# Mutating a minibinder against a Branchiibius polyketide cyclase

The binder covers a largely hydrophobic, helical patch on a polyketide cyclase from Branchiibius, along with a neighbouring loop and strand. It is a minibinder of 75 residues that approaches this surface with three helices.

Target sequence: MVTTERTFRVNVPVERARAYLRDFANAIDWDPGTVSCVQQDDGPIAQGTKWDNVSEVFGRKTDLTYELTRDDPQRIIFKGTNKTATSIDDITLTEIGDGALDLRYRSEVTFNGIAKVASPFLKVAFTKIAAEMERDMPGIIEQKA

Starting binder: RRRRRRRRSRRDRRRRRRRRRILRAFFMRLIKRYIRRVLRRNGDDDDEELAEMLLNFLEDLDDDELVDLFRNLFR

The two are predicted to dock like this:
């Protein structure tokens, strides 16, 4: 299992950040690993909503199906799956006053089969992505949320 | 006295740079051997493609990232 976790300040109210982040199609804005992310159905976003996701690591594109598995006012969890991996993106939004929040982004990726051999390399790659997200997500959310 | 401290400081920076280059080359060699050993033993085309992708990724790492990879591979 490969895990990363970052906590950083975002200067928007929790309700605005949540509305933006719970739509996983917006991951194309803030996740450097996402190539495309398209909602499967044309419904309102709710627990159980799914996206067809294409991610890229090591120059290789990988398809995943993501599902919104937790859709709470202060906690959003996406679960991505394919034949080789399960990804959990666990977002906590904590109000800190003055229209600001602390965003905790935890990523847990579990691999099976031959993909397990790449796990140490994926840890490095995901750590790079997590650092980029910590650097860039506050500005992106503040602009687009 | 300032000139001696400046020379010592420059000499220390050169030693640190040389040490980093030596360590980088050592880690690169060990990690490349690991990739070849684990992924190329079976002769599978998919394993060979994965090995090439990992080798290319390896070349783009900075020194800190390379050290992190080494620790993850070899504890």
């Amino acid at each position: 299992m490969v895990t990363t976790e970052r906590t950083f300040r975002v200067n928007v109210p929790v309700e605005r950040a949540r509305a933006y982040l719970r739509d996983f199609a917006n991951a194309i804005d803030w996740d450097p690993g996402t190539v495309s992310c398209v909602q499967q159905d044309d419904g309102p976003i709710a627990q159980g909503t799914k996206w067809d996701n294409v991610s890229e690591v090591f120059g290789r594109k990988t398809d995943l199906t993501y599902e919104l598995t937790r859709d709470d006012p202060q906690r959003i969890i996406f679960k991505g799956t394919n034949k080789t991996a399960t990804s959990i993106d666990d977002i906590t939004l904590t109000e800190i006053g003055d229209g600001a929040l602390d965003l905790r982004y935890r990523s847990e990726v579990t691999f099976n089969g031959i993909a397990k051999v790449a796990s140490p390399f994926l840890k490095v790659a995901f750590t790079k992505i997590a650092a980029e997200m910590e650097r860039d997500m506050p500005g992106i959310i503040e602009q687009k949320a | 006295r300032r000139r001696r401290r400046r020379r010592r400081s420059r000499r220390d920076r050169r030693r640190r740079r040389r040490r980093r280059r030596i360590l980088r080359a050592f880690f690169m060699r060990l990690i490349k051997r690991y990739i070849r050993r684990v992924l190329r033993r079976n002769g599978d085309d998919d394993d060979e493609e994965l090995a090439e992708m990992l080798l290319n990724f390896l070349e783009d790492l900075d020194d800190d990232e390379l050290v992190d990879l080494f620790r993850n591979l070899f504890r």

All structures here are predictions, and effects on binding are inferred from their computed interface scores, not measured. Each variant is built from and compared with the parent sequence, the best design so far. Mutations are always in the binder.

## F57Y/L61M

Q: Binder F57, in helix 2, rests against target F58, F121, V124 and A125, and loop residue L61 meets V124. What do F57Y/L61M do?

A: The variant is inferior by the score and has no reliable pose. A hydroxyl may be awkward among nonpolar neighbours, but either mutation could be responsible.

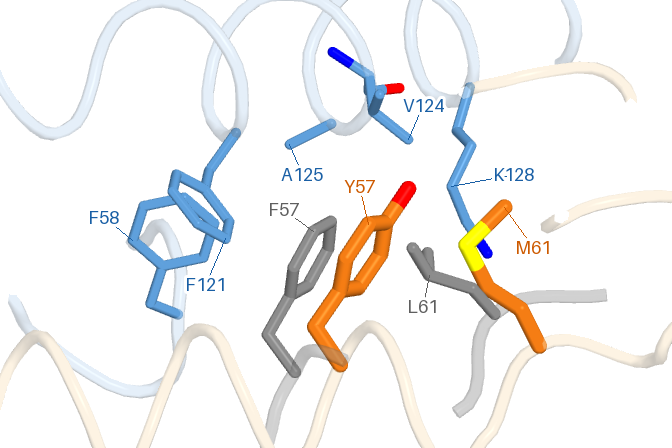
F57Y/L61M laid onto the parent's pose near target F58, F121, V124, A125 and K128, with old side chains gray, new ones orange and target residues blue. In every panel, a dashed line is a polar contact in that particular model; a bond that most other predictions lack is treated as absent in the text.

## M53I

Q: M53, in helix 2, lies against target F58 and R60. How does M53I compare?

A: It is far superior by the score and becomes the parent sequence. I53 keeps both partners. Binder L39 gains target I114, L54 gains A118, and N72 hydrogen-bonds to the P120 backbone, while L61 loosens from V124. The stiffer, branched side chain may seat the binder more snugly.

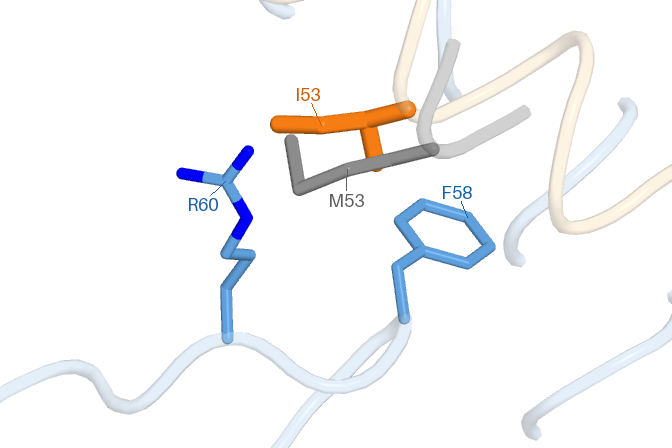
M53I beside target F58 and R60.

## D47H/L54V

Q: In helix 2, D47 grazes target I114, and L54 nestles against F58, A118 and F121. What follows from D47H/L54V?

A: By the score this pair is far inferior, and its placement is uncertain. Valine may be too short to span leucine's partners, though the histidine could also contribute.

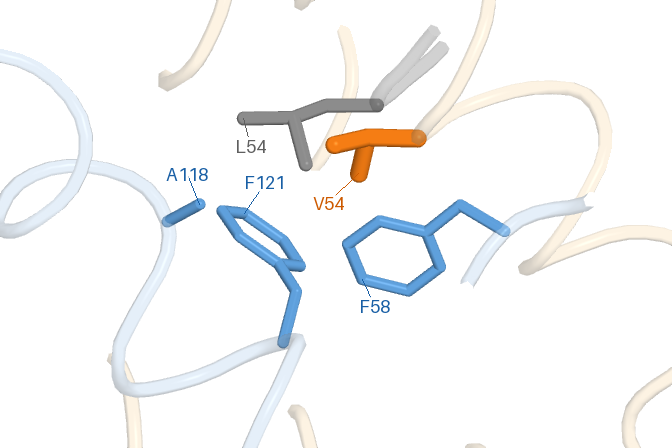
L54V with target F58, A118 and F121.

## I31F/L73Y

Q: I31 in helix 1 and L73 in helix 3 both touch target F121, and L73 also meets P120. How do I31F/L73Y fare?

A: They are far inferior by the score. No dependable pose emerges, perhaps because two added rings crowd target F121.

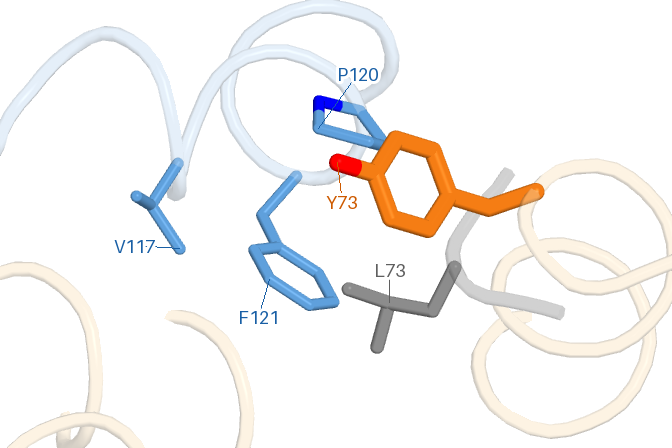
L73Y near target V117, P120 and F121.

## D47F/L61M

Q: D47 only brushes target I114, as L61 does V124. What happens with D47F/L61M?

A: The result is inferior by the score. Both new side chains pack against those partners, but binder L39 loses target I114 and E65 loses its packing with K128. The new contacts may merely displace useful ones.

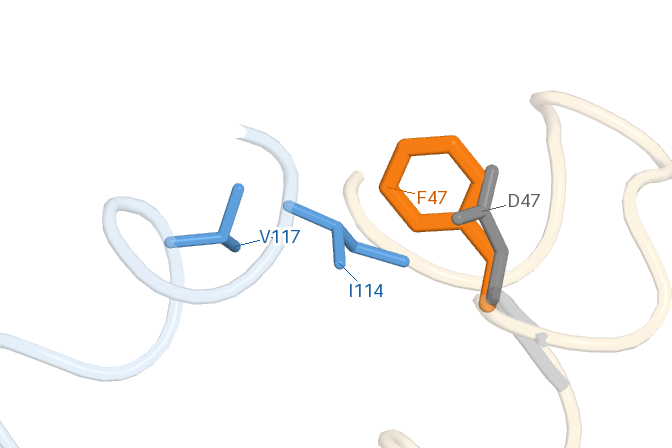
D47F beside target I114 and V117.

## D47E/L54Y

Q: D47 sits at the fringe of target I114, and L54 contacts F58, A118 and F121. What about D47E/L54Y?

A: The score marks this variant far inferior, and the prediction cannot place it with confidence. Glutamate keeps the charge, so the bulky tyrosine is the likelier cause.

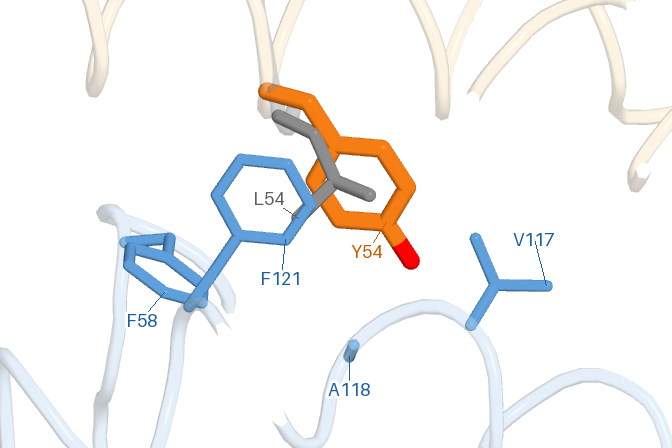
L54Y among target F58, V117, A118 and F121.

## L54I/L61F

Q: L54 meets target F58, A118 and F121, while L61 skims V124. Where do L54I/L61F rank?

A: They are far inferior by the score, without a trustworthy pose. Isoleucine matches leucine's size but branches nearer the backbone, so shape may matter here. The added ring at 61 is another suspect.

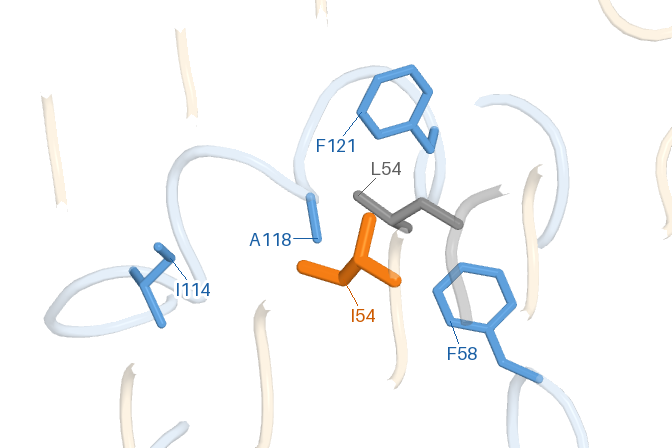
L54I near target F58, I114, A118 and F121.

## D68M/N72L

Q: In helix 3, D68 has no lasting target contact, while N72 touches target P120 and hydrogen-bonds to its backbone. What do D68M/N72L bring?

A: This variant is superior by the score and is carried forward. M68 reaches target K123, V124 and T127, and L72 lies on P120 and K123. Binder L61 regains V124, although L39 loses I114, L54 loses A118 and E65 loses V124. Covering more nonpolar surface, including lysine's hydrocarbon stem, probably outweighs the lost hydrogen bond. The two mutations cannot be credited separately.

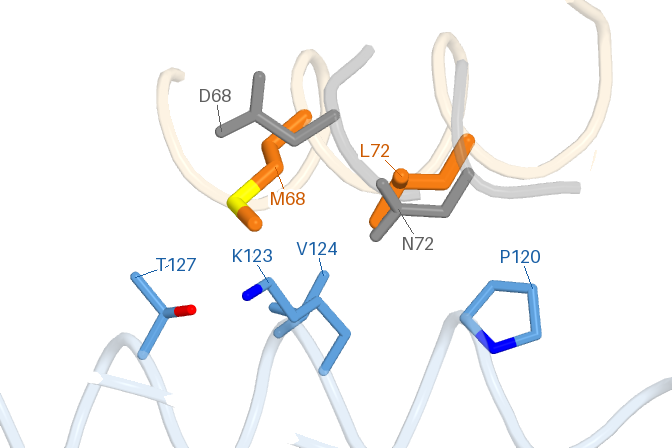
D68M/N72L against target P120, K123, V124 and T127.

## N42Y

Q: N42, in the loop after helix 1, makes no stable target contact. What is the effect of N42Y?

A: On its own it is far inferior by the score. Y42 reaches target I114, but the binder adopts a different pose, apparently a poorer one overall.

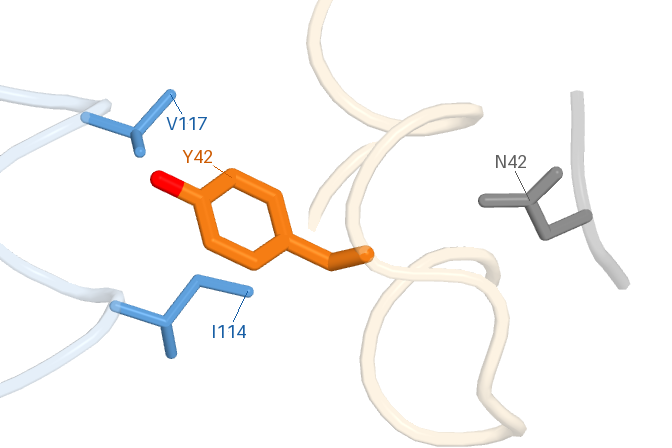
N42Y near target I114 and V117, with the old binder laid onto the new pose.

## N42Y/L55V

Q: Neither N42 nor L55, in helix 2, steadily engages the target. How do N42Y/L55V compare?

A: Together they are inferior by the score. The pose again shifts, and neither new residue holds a target contact, so the contacts offer no clear explanation.

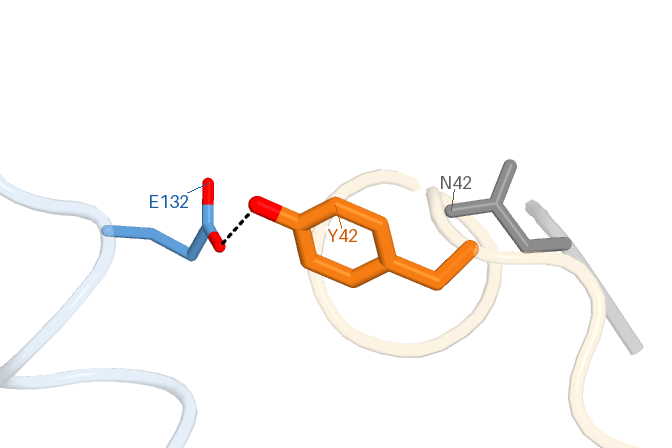
N42Y and target E132, with the old binder laid onto the new pose.

## Y34F/L69W

Q: Y34, in helix 1, leans on target V117, and L69, in helix 3, on P120, F121 and V124. What comes of Y34F/L69W?

A: The variant is far inferior by the score, and no convincing pose appears. Tryptophan plausibly overfills leucine's space, although the lost hydroxyl at 34 may matter too.

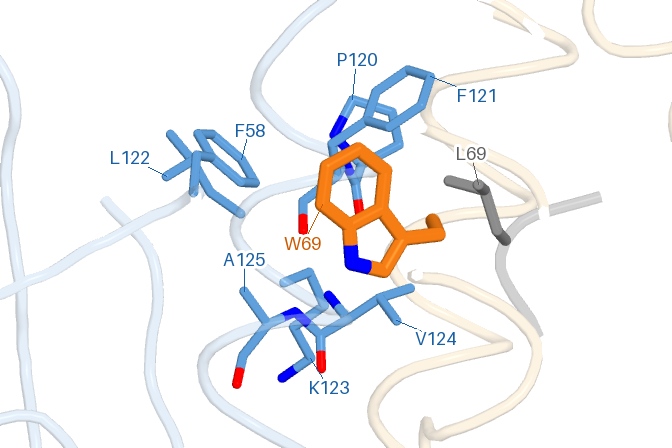
L69W laid onto the parent's pose, among target F58 and P120 through A125.

## Y34P/E49D

Q: Y34 contacts target V117, and E49, in helix 2, forms a salt bridge with target R60. What do Y34P/E49D do?

A: By the score, they are far inferior. The binder moves, P34 lands on target E132 and M133, and D49 has no steady partner. Proline may distort helix 1, and aspartate may be too short for the bridge.

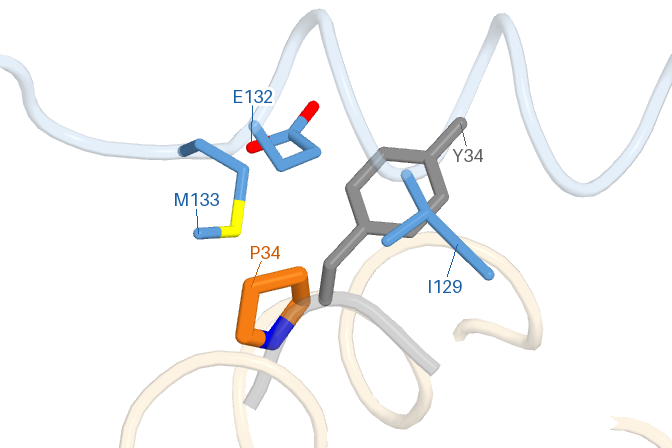
Y34P near target I129, E132 and M133, with the old binder laid onto the new pose.

## V38E/D47S

Q: V38, in helix 1, touches target V117, while D47 now has no consistent contact. How do V38E/D47S fare?

A: The pair is superior by the score and gives the new parent sequence. E38 still lies on target V117, and S47 grazes I114. Binder L39, L54 and E65 recover I114, A118 and V124 respectively, while F57 loses V124 and E65 its packing with K128. Glutamate's stem may preserve packing while its charge faces water, but neither mutation is tested alone.

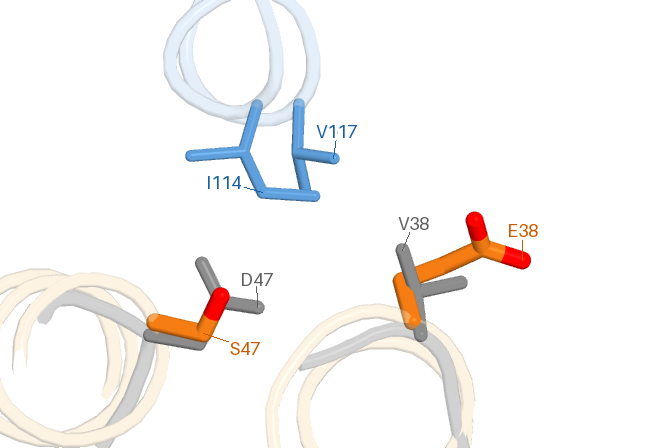
V38E/D47S near target I114 and V117, with the old binder laid onto the new pose.

## N42Y/L58A

Q: Binder N42 and L58, the latter in helix 2, both lack steady target contacts. What results from N42Y/L58A?

A: The score is about level, so the parent sequence stays. Y42 meets target G113 and I114, A58 brushes F121, and binder L50 gains I114. Tyrosine's effect at 42 seems to depend on the surrounding sequence, and these extra contacts bring no clear gain.

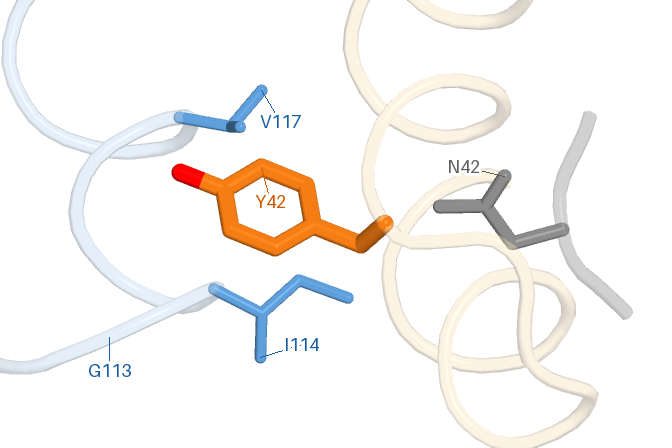
N42Y by target G113, I114 and V117, with the old binder laid onto the new pose.

## L54I/L72D

Q: L54 contacts target F58, A118 and F121, and L72 covers P120 and K123. What happens with L54I/L72D?

A: This variant is far inferior by the score. I54 loses target F58, D72 disengages, and binder M68 slips off K123 and V124, as does E65 off V124. New contacts by binder Y34, L50 and F57 do not compensate. Altered shape at 54 and a charge facing nonpolar surface at 72 probably both cost packing.

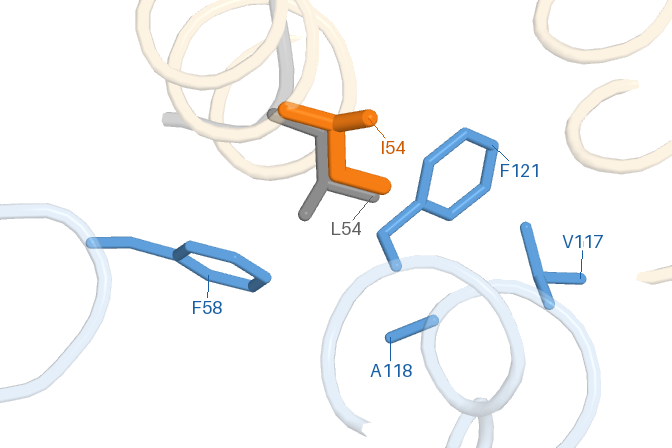
L54I with target F58, V117, A118 and F121.

## F57Y/E65D

Q: F57 touches target F58, F121 and A125, and E65, in helix 3, touches V124. How do F57Y/E65D compare?

A: They are roughly equal to the parent sequence by the score and are not kept. Y57 loses target A125, while D65 retains V124 and, like binder D62, forms a salt bridge with K128. These changes may cancel. Tyrosine at 57 appears tolerable here, so it need not explain the F57Y/L61M result.

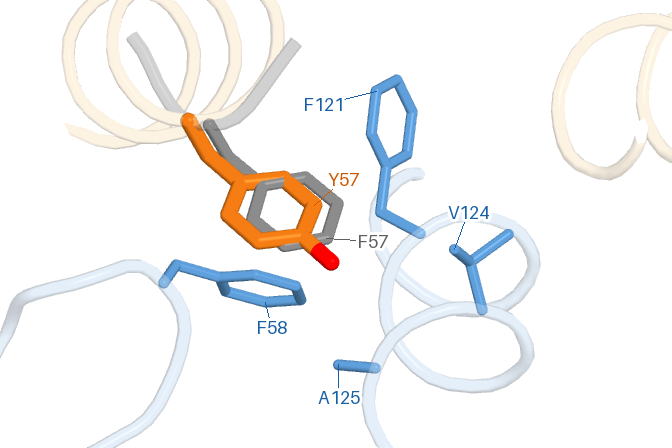
F57Y among target F58, F121, V124 and A125.

## The best design

The best design carries V38E/D47S/M53I/D68M/N72L. It is far superior to the start by the score, with a confidently predicted interface.

Final binder: RRRRRRRRSRRDRRRRRRRRRILRAFFMRLIKRYIRRELRRNGDDDSEELAEILLNFLEDLDDDELVMLFRLLFR

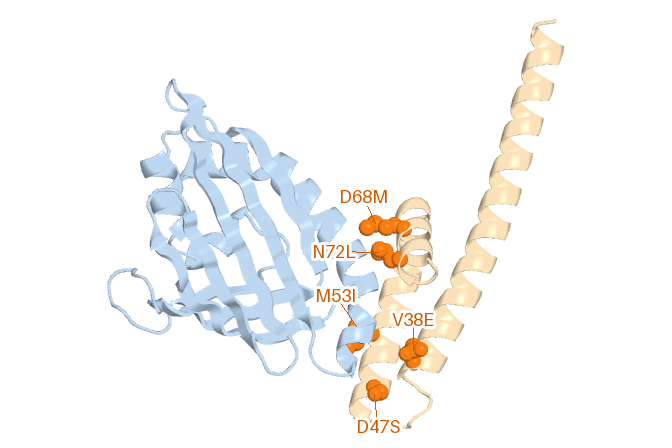
The final complex, with the target pale blue, the binder pale orange and side chains that differ from the start as orange spheres.

## What this target wants

The predictions favor a close hydrophobic fit around target F121, supplied by binder I31, I35, L54, F57, L69 and L73. Leucine looks best at 54, since every variant replacing it is far inferior, though each carries another mutation. Isoleucine at 53, against target F58 and R60, is the one gain traced to a single mutation, and binder E49 pairs with R60 beside it.

Along helix 3, the models favor nonpolar M68 and L72 together, covering target P120, K123, V124 and T127. At the other edge, binder L39 covers target I114 and V117, and polar E38 and S47 are favored as a pair.

The predictions argue against larger aromatics at binder 31, 54, 69 and 73, proline in helix 1 and aspartate at 72, although all were tested in pairs. Added rings at 42 or 47 show no computed benefit, even when they reach the target.